Side-chain changes in a minibinder against HypC

This site on HypC, a bacterial hydrogenase formation protein, posed a mixed chemical problem. Nonpolar side chains on its strands and loops lay among histidines and charged residues, so a binder had to cover a greasy surface without stranding polar groups away from water.

The target sequence was: MCLGIPGKVVETYREHDVLMGKVSFAGVARRVCLEHVPDARPGDYVLVHVGFALSRIDEDEARRVFEFLEQMDQLGELEDGAPRAGERPPPTAPAP

The starting minibinder, 72 residues long, was: PSERELRRRAERALRIFRAGSPEMHYDFNQMIRELRKDPSPDARFLANLLINIMEYGEPTARILEKLRRGAQ

In silico complex, binder last:
Amino acid sequence: MCLGIPGKVVETYREHDVLMGKVSFAGVARRVCLEHVPDARPGDYVLVHVGFALSRIDEDEARRVFEFLEQMDQLGELEDGAPRAGERPPPTAPAP
Amino acid sequence: PSERELRRRAERALRIFRAGSPEMHYDFNQMIRELRKDPSPDARFLANLLINIMEYGEPTARILEKLRRGAQ
């Protein structure tokens, strides 16, 4: 993933002293590490790569990134046409 | 138990990272294959952490230190 997938922070918590968050990707919540974005709060948007938030972004930027990813899928980035990993929600656990 | 296993795996990963070997990616990928056999959330998290360390380096590797300490 070159960009990361935008998601909305639903809640934050600590696990093994690691800052974690439940992050919603178009309605599907996933467990994400927030250690690189320690000021992230519920309601904030973050870019997520392989279960780790890379940066905090505002809502307009999140929308633009999401629209870009949809356009890539619609322009035949996948020969199947429709969304790559599912209906709109980007997966947080791609197979390595 | 799984907490001790997480600590052991984090210690191993830290040792590999700190050695600075050109074989780090190979060693991390072998660990990821082992971790994928474990369905626990901690193993999944560690596998993702190793992937991110290979891409982003030292700042991400510091998270291994927290895992090595285990649950507080």
């Amino acid at each position: 993933m070159c960009l990361g997938i935008p998601g909305k922070v639903v809640e934050t918590y600590r696990e093994h002293d690691v800052l974690m968050g439940k992050v919603s990707f178009a309605g599907v919540a996933r467990r994400v590490c927030l250690e690189h974005v320690p000021d992230a709060r519920p309601g904030d948007y973050v870019l997520v790569h392989v279960g780790f938030a890379l940066s905090r972004i505002d809502e307009d930027e999140a929308r633009r990134v999401f629209e870009f990813l949809e356009q890539m899928d619609q322009l035949g980035e996948l020969e199947d046409g429709a969304p790559r990993a599912g209906e709109r929600p980007p997966p947080t656990a791609p197979a390595p | 138990p799984s907490e001790r296993e997480l600590r052991r795996r984090a210690e191993r990963a830290l040792r590999i990272f700190r050695a600075g070997s050109p074989e780090m990616h190979y060693d991390f990928n072998q660990m990821i294959r082992e971790l994928r056999k474990d369905p626990s959330p901690d193993a999944r998290f560690l596998a993702n952490l190793l992937i991110n360390i290979m891409e982003y380096g030292e700042p991400t590797a510091r998270i291994l230190e927290k895992l090595r300490r285990g649950a507080q």

Binder helices 3 and 4 supplied most of the starting interface, meeting the target around Val50, Phe52 and Glu35, while helix 1 reached target His16. Each mutant was made from the running best and compared with it. All structures and outcomes here were computed, so every verdict rests on a prediction and none on a measurement.

Mutant 1. Arg44→Glu, applied to the starting binder, yielded a tighter predicted binder of HypC. This helix 3 position made no steady target contact with either side chain, so the contacts did not explain the gain. Reversing the charge may have improved longer-range electrostatics. The change was carried forward.

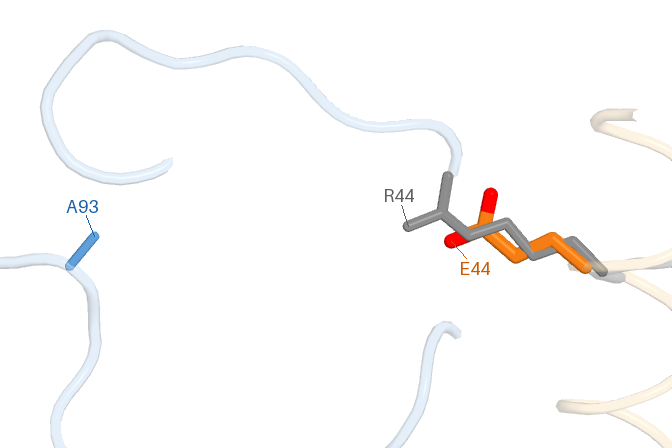
Arg44→Glu with target Ala93, showing the old side chain in gray, the new one in orange and the target in blue. Only one of the repeated predictions is pictured each time, with dashes for its possible hydrogen bonds; the description keeps to bonds found in a majority of the models.

Mutant 2. Adding Glu3→Ile/Asn52→Met/Leu67→His was predicted to make binding weaker, and the mutant was set aside. Binder position 3 lost contact with target His16, while position 67 kept it. In helix 3, Met52 lay against target His49, Val50 and Phe52 but gave up asparagine's hydrogen bond to the Val50 backbone. No single change could be blamed.

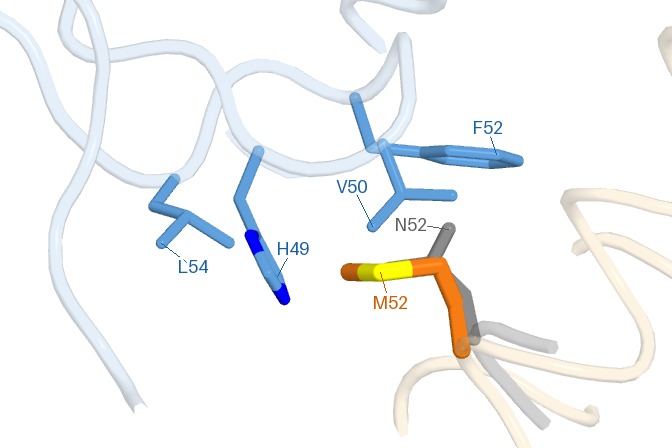
Asn52→Met with target His49, Val50, Phe52 and Leu54.

Mutant 3. The predicted effect of Leu67→Phe, judged against the running best, was neutral, and leucine stayed. Both side chains reached from helix 4 to target His16, suggesting that either nonpolar group could cover the histidine ring. Other contacts with target His16 and Val18 changed hands without net benefit.

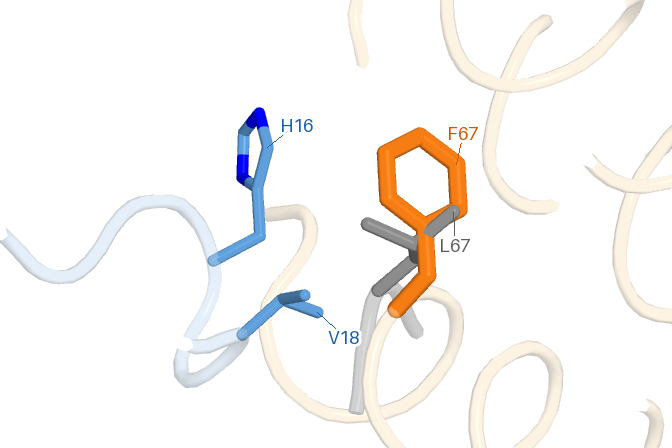
Leu67→Phe with target His16 and Val18.

Mutant 4. Judged against the running best, Ala71→Leu conferred improved predicted binding and was kept. Alanine, in the binder's terminal loop, had only grazed target His16, whereas leucine rested against it, probably burying more of the ring. Binder Ile63 also traded target Val18 for Cys33 and His36, and binder Lys66 lost its hydrogen bond to the backbone of target Asp17.

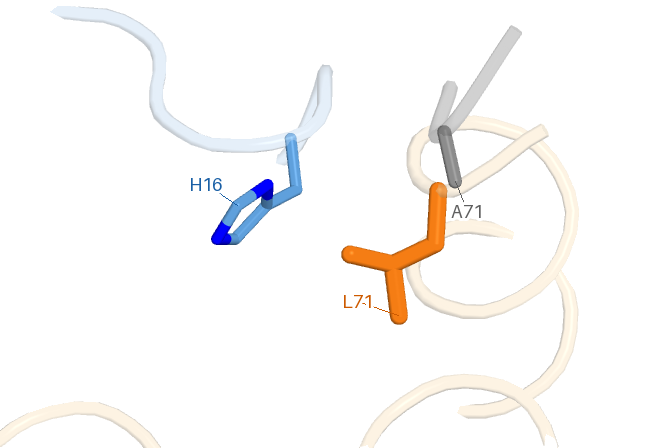
Ala71→Leu with target His16.

Mutant 5. With Leu49→Ala, the modelled complex stayed about as strong as before, and the running best stood. Even alanine reached target Phe52 from helix 3, so a long side chain seemed unnecessary. Binder Thr60 gained contact with that ring while losing its hydrogen bond to target His36.

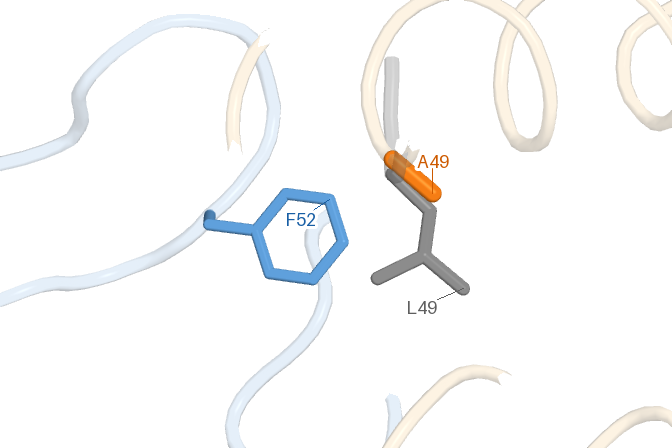
Leu49→Ala with target Phe52.

Mutant 6. Phe45→Ser/Ile63→Tyr/Lys66→Arg was predicted to disfavor complex formation strongly and was dropped. Binder Phe45 had covered target Met20, Cys33 and Phe52, binder Ile63 had shared the latter two, and binder Lys66 had formed a salt bridge with target Glu35. The mutant could not be placed reliably. Lost nonpolar burial or crowding by tyrosine was plausible, but the causes could not be separated.

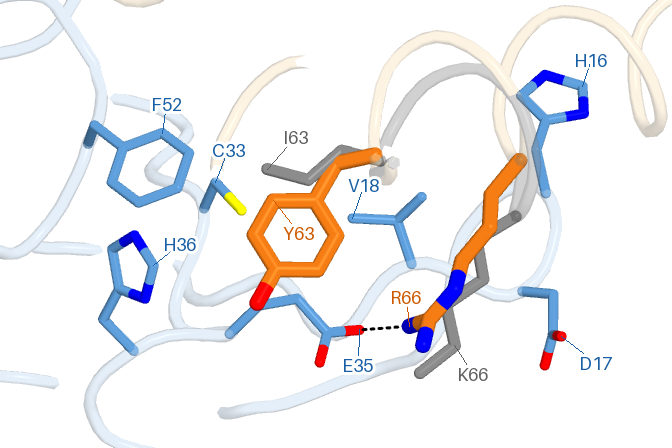
Ile63→Tyr/Lys66→Arg with target residues including Asp17, Cys33, Glu35 and Phe52.

Mutant 7. Glu3→Ile/Leu6→Asn/Tyr56→Met, applied to the running best, yielded a far looser predicted binder and was discarded. In helix 1, Glu3 had touched target His16 and Leu6 had brushed it, while Tyr56 in helix 3 had lain against target His49 and Leu54. With no trustworthy arrangement for the mutant, these contacts left the size of the loss unexplained.

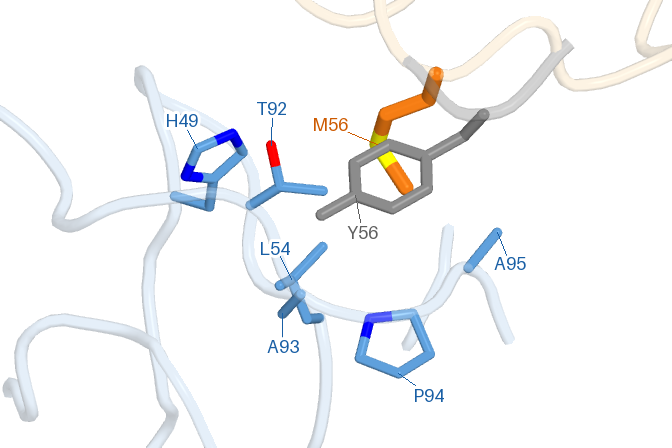
Tyr56→Met, overlaid on the earlier design's pose, with target His49, Leu54 and Thr92 to Ala95.

Mutant 8. Adding Pro41→Tyr was expected to make binding much weaker, so proline stayed. From helix 3 it had nestled against target Arg31 and hydrogen-bonded to it through the backbone. The mutant had no dependable bound structure, perhaps because a large aromatic ring could not fit where compact proline had.

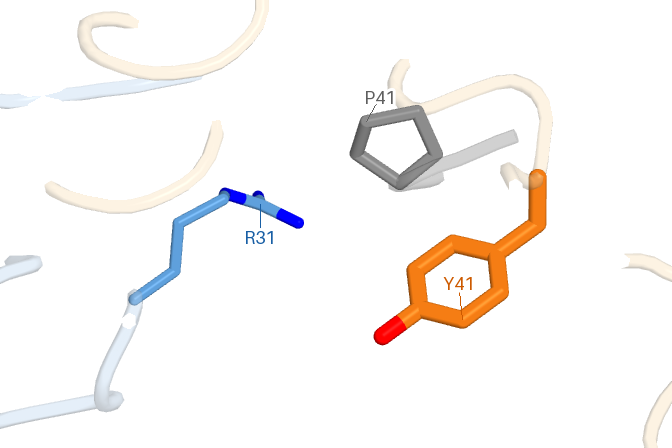
Pro41→Tyr, overlaid on the earlier design's pose, with target Arg31.

Mutant 9. The effect of Asp42→Ser/Asn52→Tyr/Lys66→Asn on computed binding was a large reduction, and the running best remained. Serine removed a negative charge near target Glu15, which would ordinarily help. The other changes, however, replaced side chains bonded to the target's Val50 backbone and Glu35. Tyrosine's bulk or the missing salt bridge may have dominated, though the new geometry was too uncertain to tell.

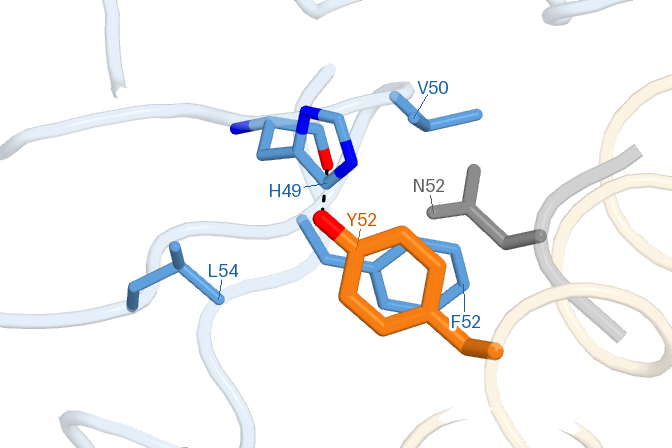
Asn52→Tyr with target His49, Val50, Phe52 and Leu54.

Mutant 10. Judged against the running best, Asn52→Arg/Glu55→Tyr/Leu71→Ser conferred greatly diminished predicted binding and was not kept. Binder Asn52 and Glu55 had hydrogen-bonded to the target's Val50 backbone and His49, respectively, and binder Leu71 had covered target His16. No convincing complex emerged, possibly because polar and nonpolar contacts were disturbed together.

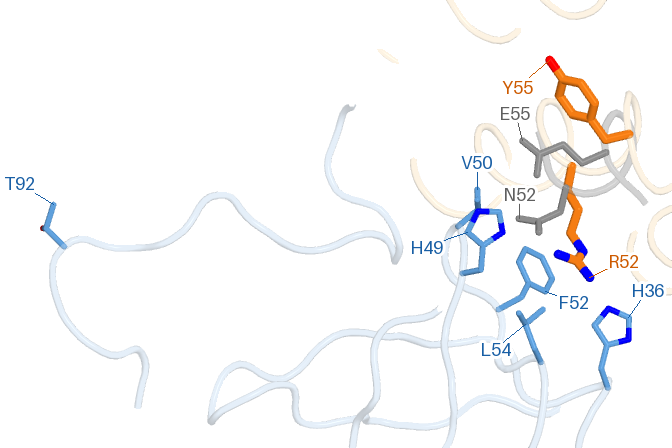
Asn52→Arg/Glu55→Tyr with target residues including His49, Val50 and Phe52.

Mutant 11. Owing to Leu49→Ala/Tyr56→Leu/Leu67→Trp, the modelled complex strengthened, and all three changes were carried forward. Binder Ala49 still met target Phe52, while binder Leu56 only skimmed target His36 and Leu54, giving up tyrosine's contact with target His49. Binder Trp67 kept leucine's partners, target His16 and Val18, and its broad ring may have covered them better. Binder Phe45 also gained target Val18. Leu49→Ala alone had been neutral, so the gain presumably involved the other changes or the combination.

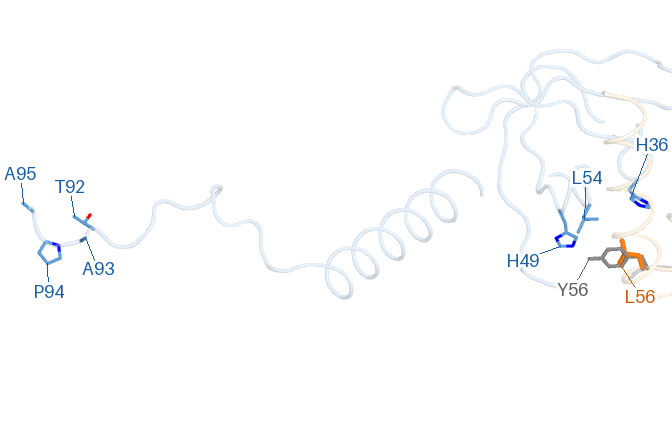
Tyr56→Leu with target residues including His36, His49 and Leu54.

Mutant 12. Pro41→Glu was predicted to leave complex formation essentially unaffected and was not adopted. Glutamate stayed against target Arg31, exchanging the backbone hydrogen bond for a salt bridge, but brought its negative charge near target Glu15. The gains and costs may have cancelled.

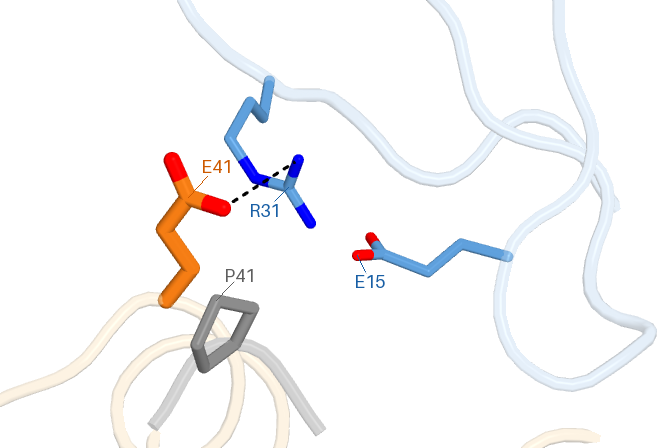
Pro41→Glu with target Glu15 and Arg31.

Mutant 13. Ile63→Gln, applied to the running best, yielded a much looser predicted binder and was rejected. From helix 4, isoleucine had fitted against target Glu35, His36 and Phe52, whereas the mutant's placement was uncertain. Burying an amide costs its hydrogen bonds to water, and this spot probably offered too little in return.

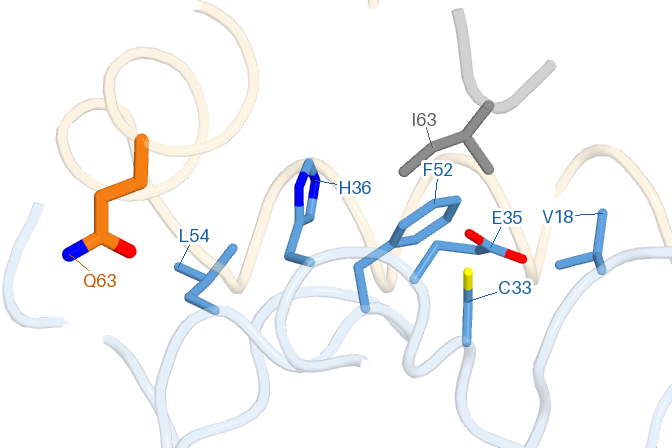
Ile63→Gln, overlaid on the earlier design's pose, with target residues including Glu35, His36 and Phe52.

Mutant 14. Adding Asn52→Val/Thr60→Phe/Trp67→Phe was expected to make binding little different, and the running best held. Binder Val52 kept target Phe52 but lost the hydrogen bond to the target backbone. In helix 4, Phe60 reached beyond target Phe52 to His36 and Leu54, and Phe67 retained target His16 and Val18. The added packing either mattered little or offset losses elsewhere.

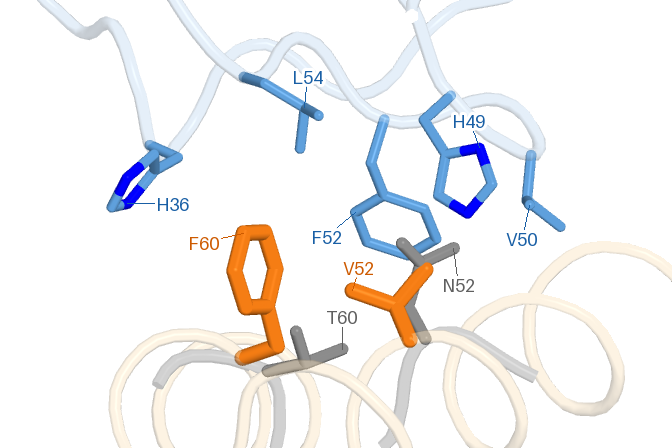
Asn52→Val/Thr60→Phe with target His36, His49, Val50, Phe52 and Leu54.

Mutant 15. The effect of Pro41→Trp on predicted binding was a steep reduction, and proline was retained. Its close contact with target Arg31 gave way to an unreliable model of the complex. Since glutamate had been tolerated and tyrosine had not, aromatic bulk seemed a likelier cause than the loss of proline itself.

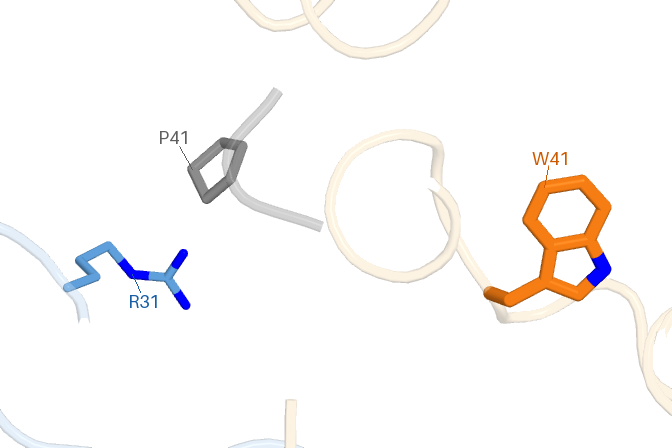
Pro41→Trp, overlaid on the earlier design's pose, with target Arg31.

Mutant 16. Judged against the running best, Asn52→Val conferred no clear change in computed binding and was not carried forward. Valine touched target Val50 and Phe52 without asparagine's hydrogen bond to the Val50 backbone, and binder Asn48 lost contact with target Phe52. The hydrogen bond appeared dispensable when a compact nonpolar group filled the space.

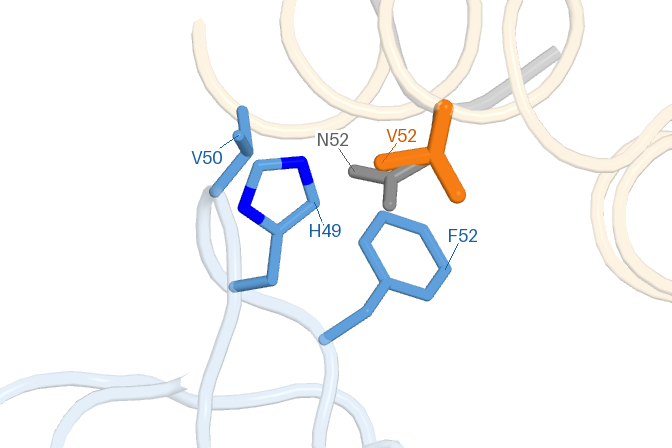
Asn52→Val with target His49, Val50 and Phe52.

Mutant 17. With Ile51→Val, the modelled complex held about as well as before, and isoleucine stayed. Both branched side chains met target Val50 from helix 3, so the extra carbon apparently added little. A new hydrogen bond from binder Asn52 to the backbone of target His49 brought no net gain.

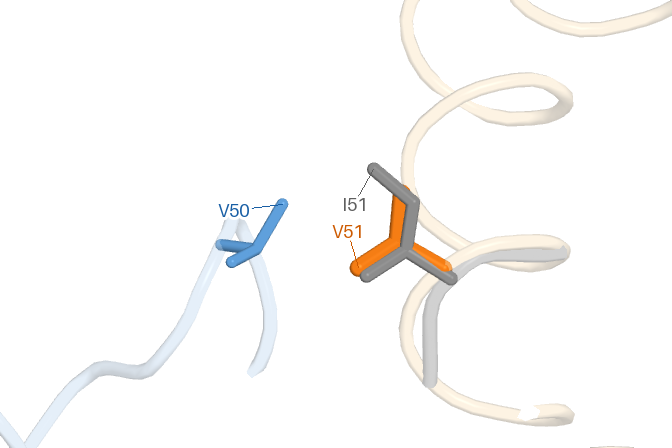
Ile51→Val with target Val50.

The best design overall was mutant 11, with the sequence: PSERELRRRAERALRIFRAGSPEMHYDFNQMIRELRKDPSPDAEFLANALINIMELGEPTARILEKWRRGLQ

It carried Arg44→Glu/Leu49→Ala/Tyr56→Leu/Leu67→Trp/Ala71→Leu, had a confidently modelled interface and was predicted to bind far better than the start.

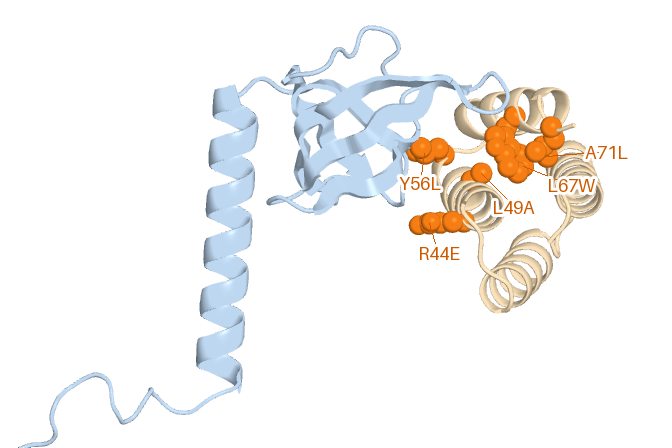
The final complex, with the target pale blue, the binder pale orange and side chains that differ from the start as orange spheres.

For this target, the predictions favored nonpolar cover around target Phe52, centered on binder Phe45 and Ile63. The evidence was clearest at 63, where glutamine alone was very costly, while Phe45 was changed only alongside others. They also favored covering target His16 with leucine at binder position 71 and a large nonpolar residue at 67, and preferred glutamate to arginine at 44. The best design kept binder Lys66 paired with target Glu35 and binder Glu55 with target His49, though neither was tested alone.

Small side chains sufficed elsewhere on the binder: alanine at 49, valine at 51, and asparagine or valine at 52. Binder position 41 accepted proline or glutamate beside target Arg31. The predictions argued against large aromatics at 41, a polar amide at 63 and, less certainly because the changes came in groups, long or bulky side chains at 52.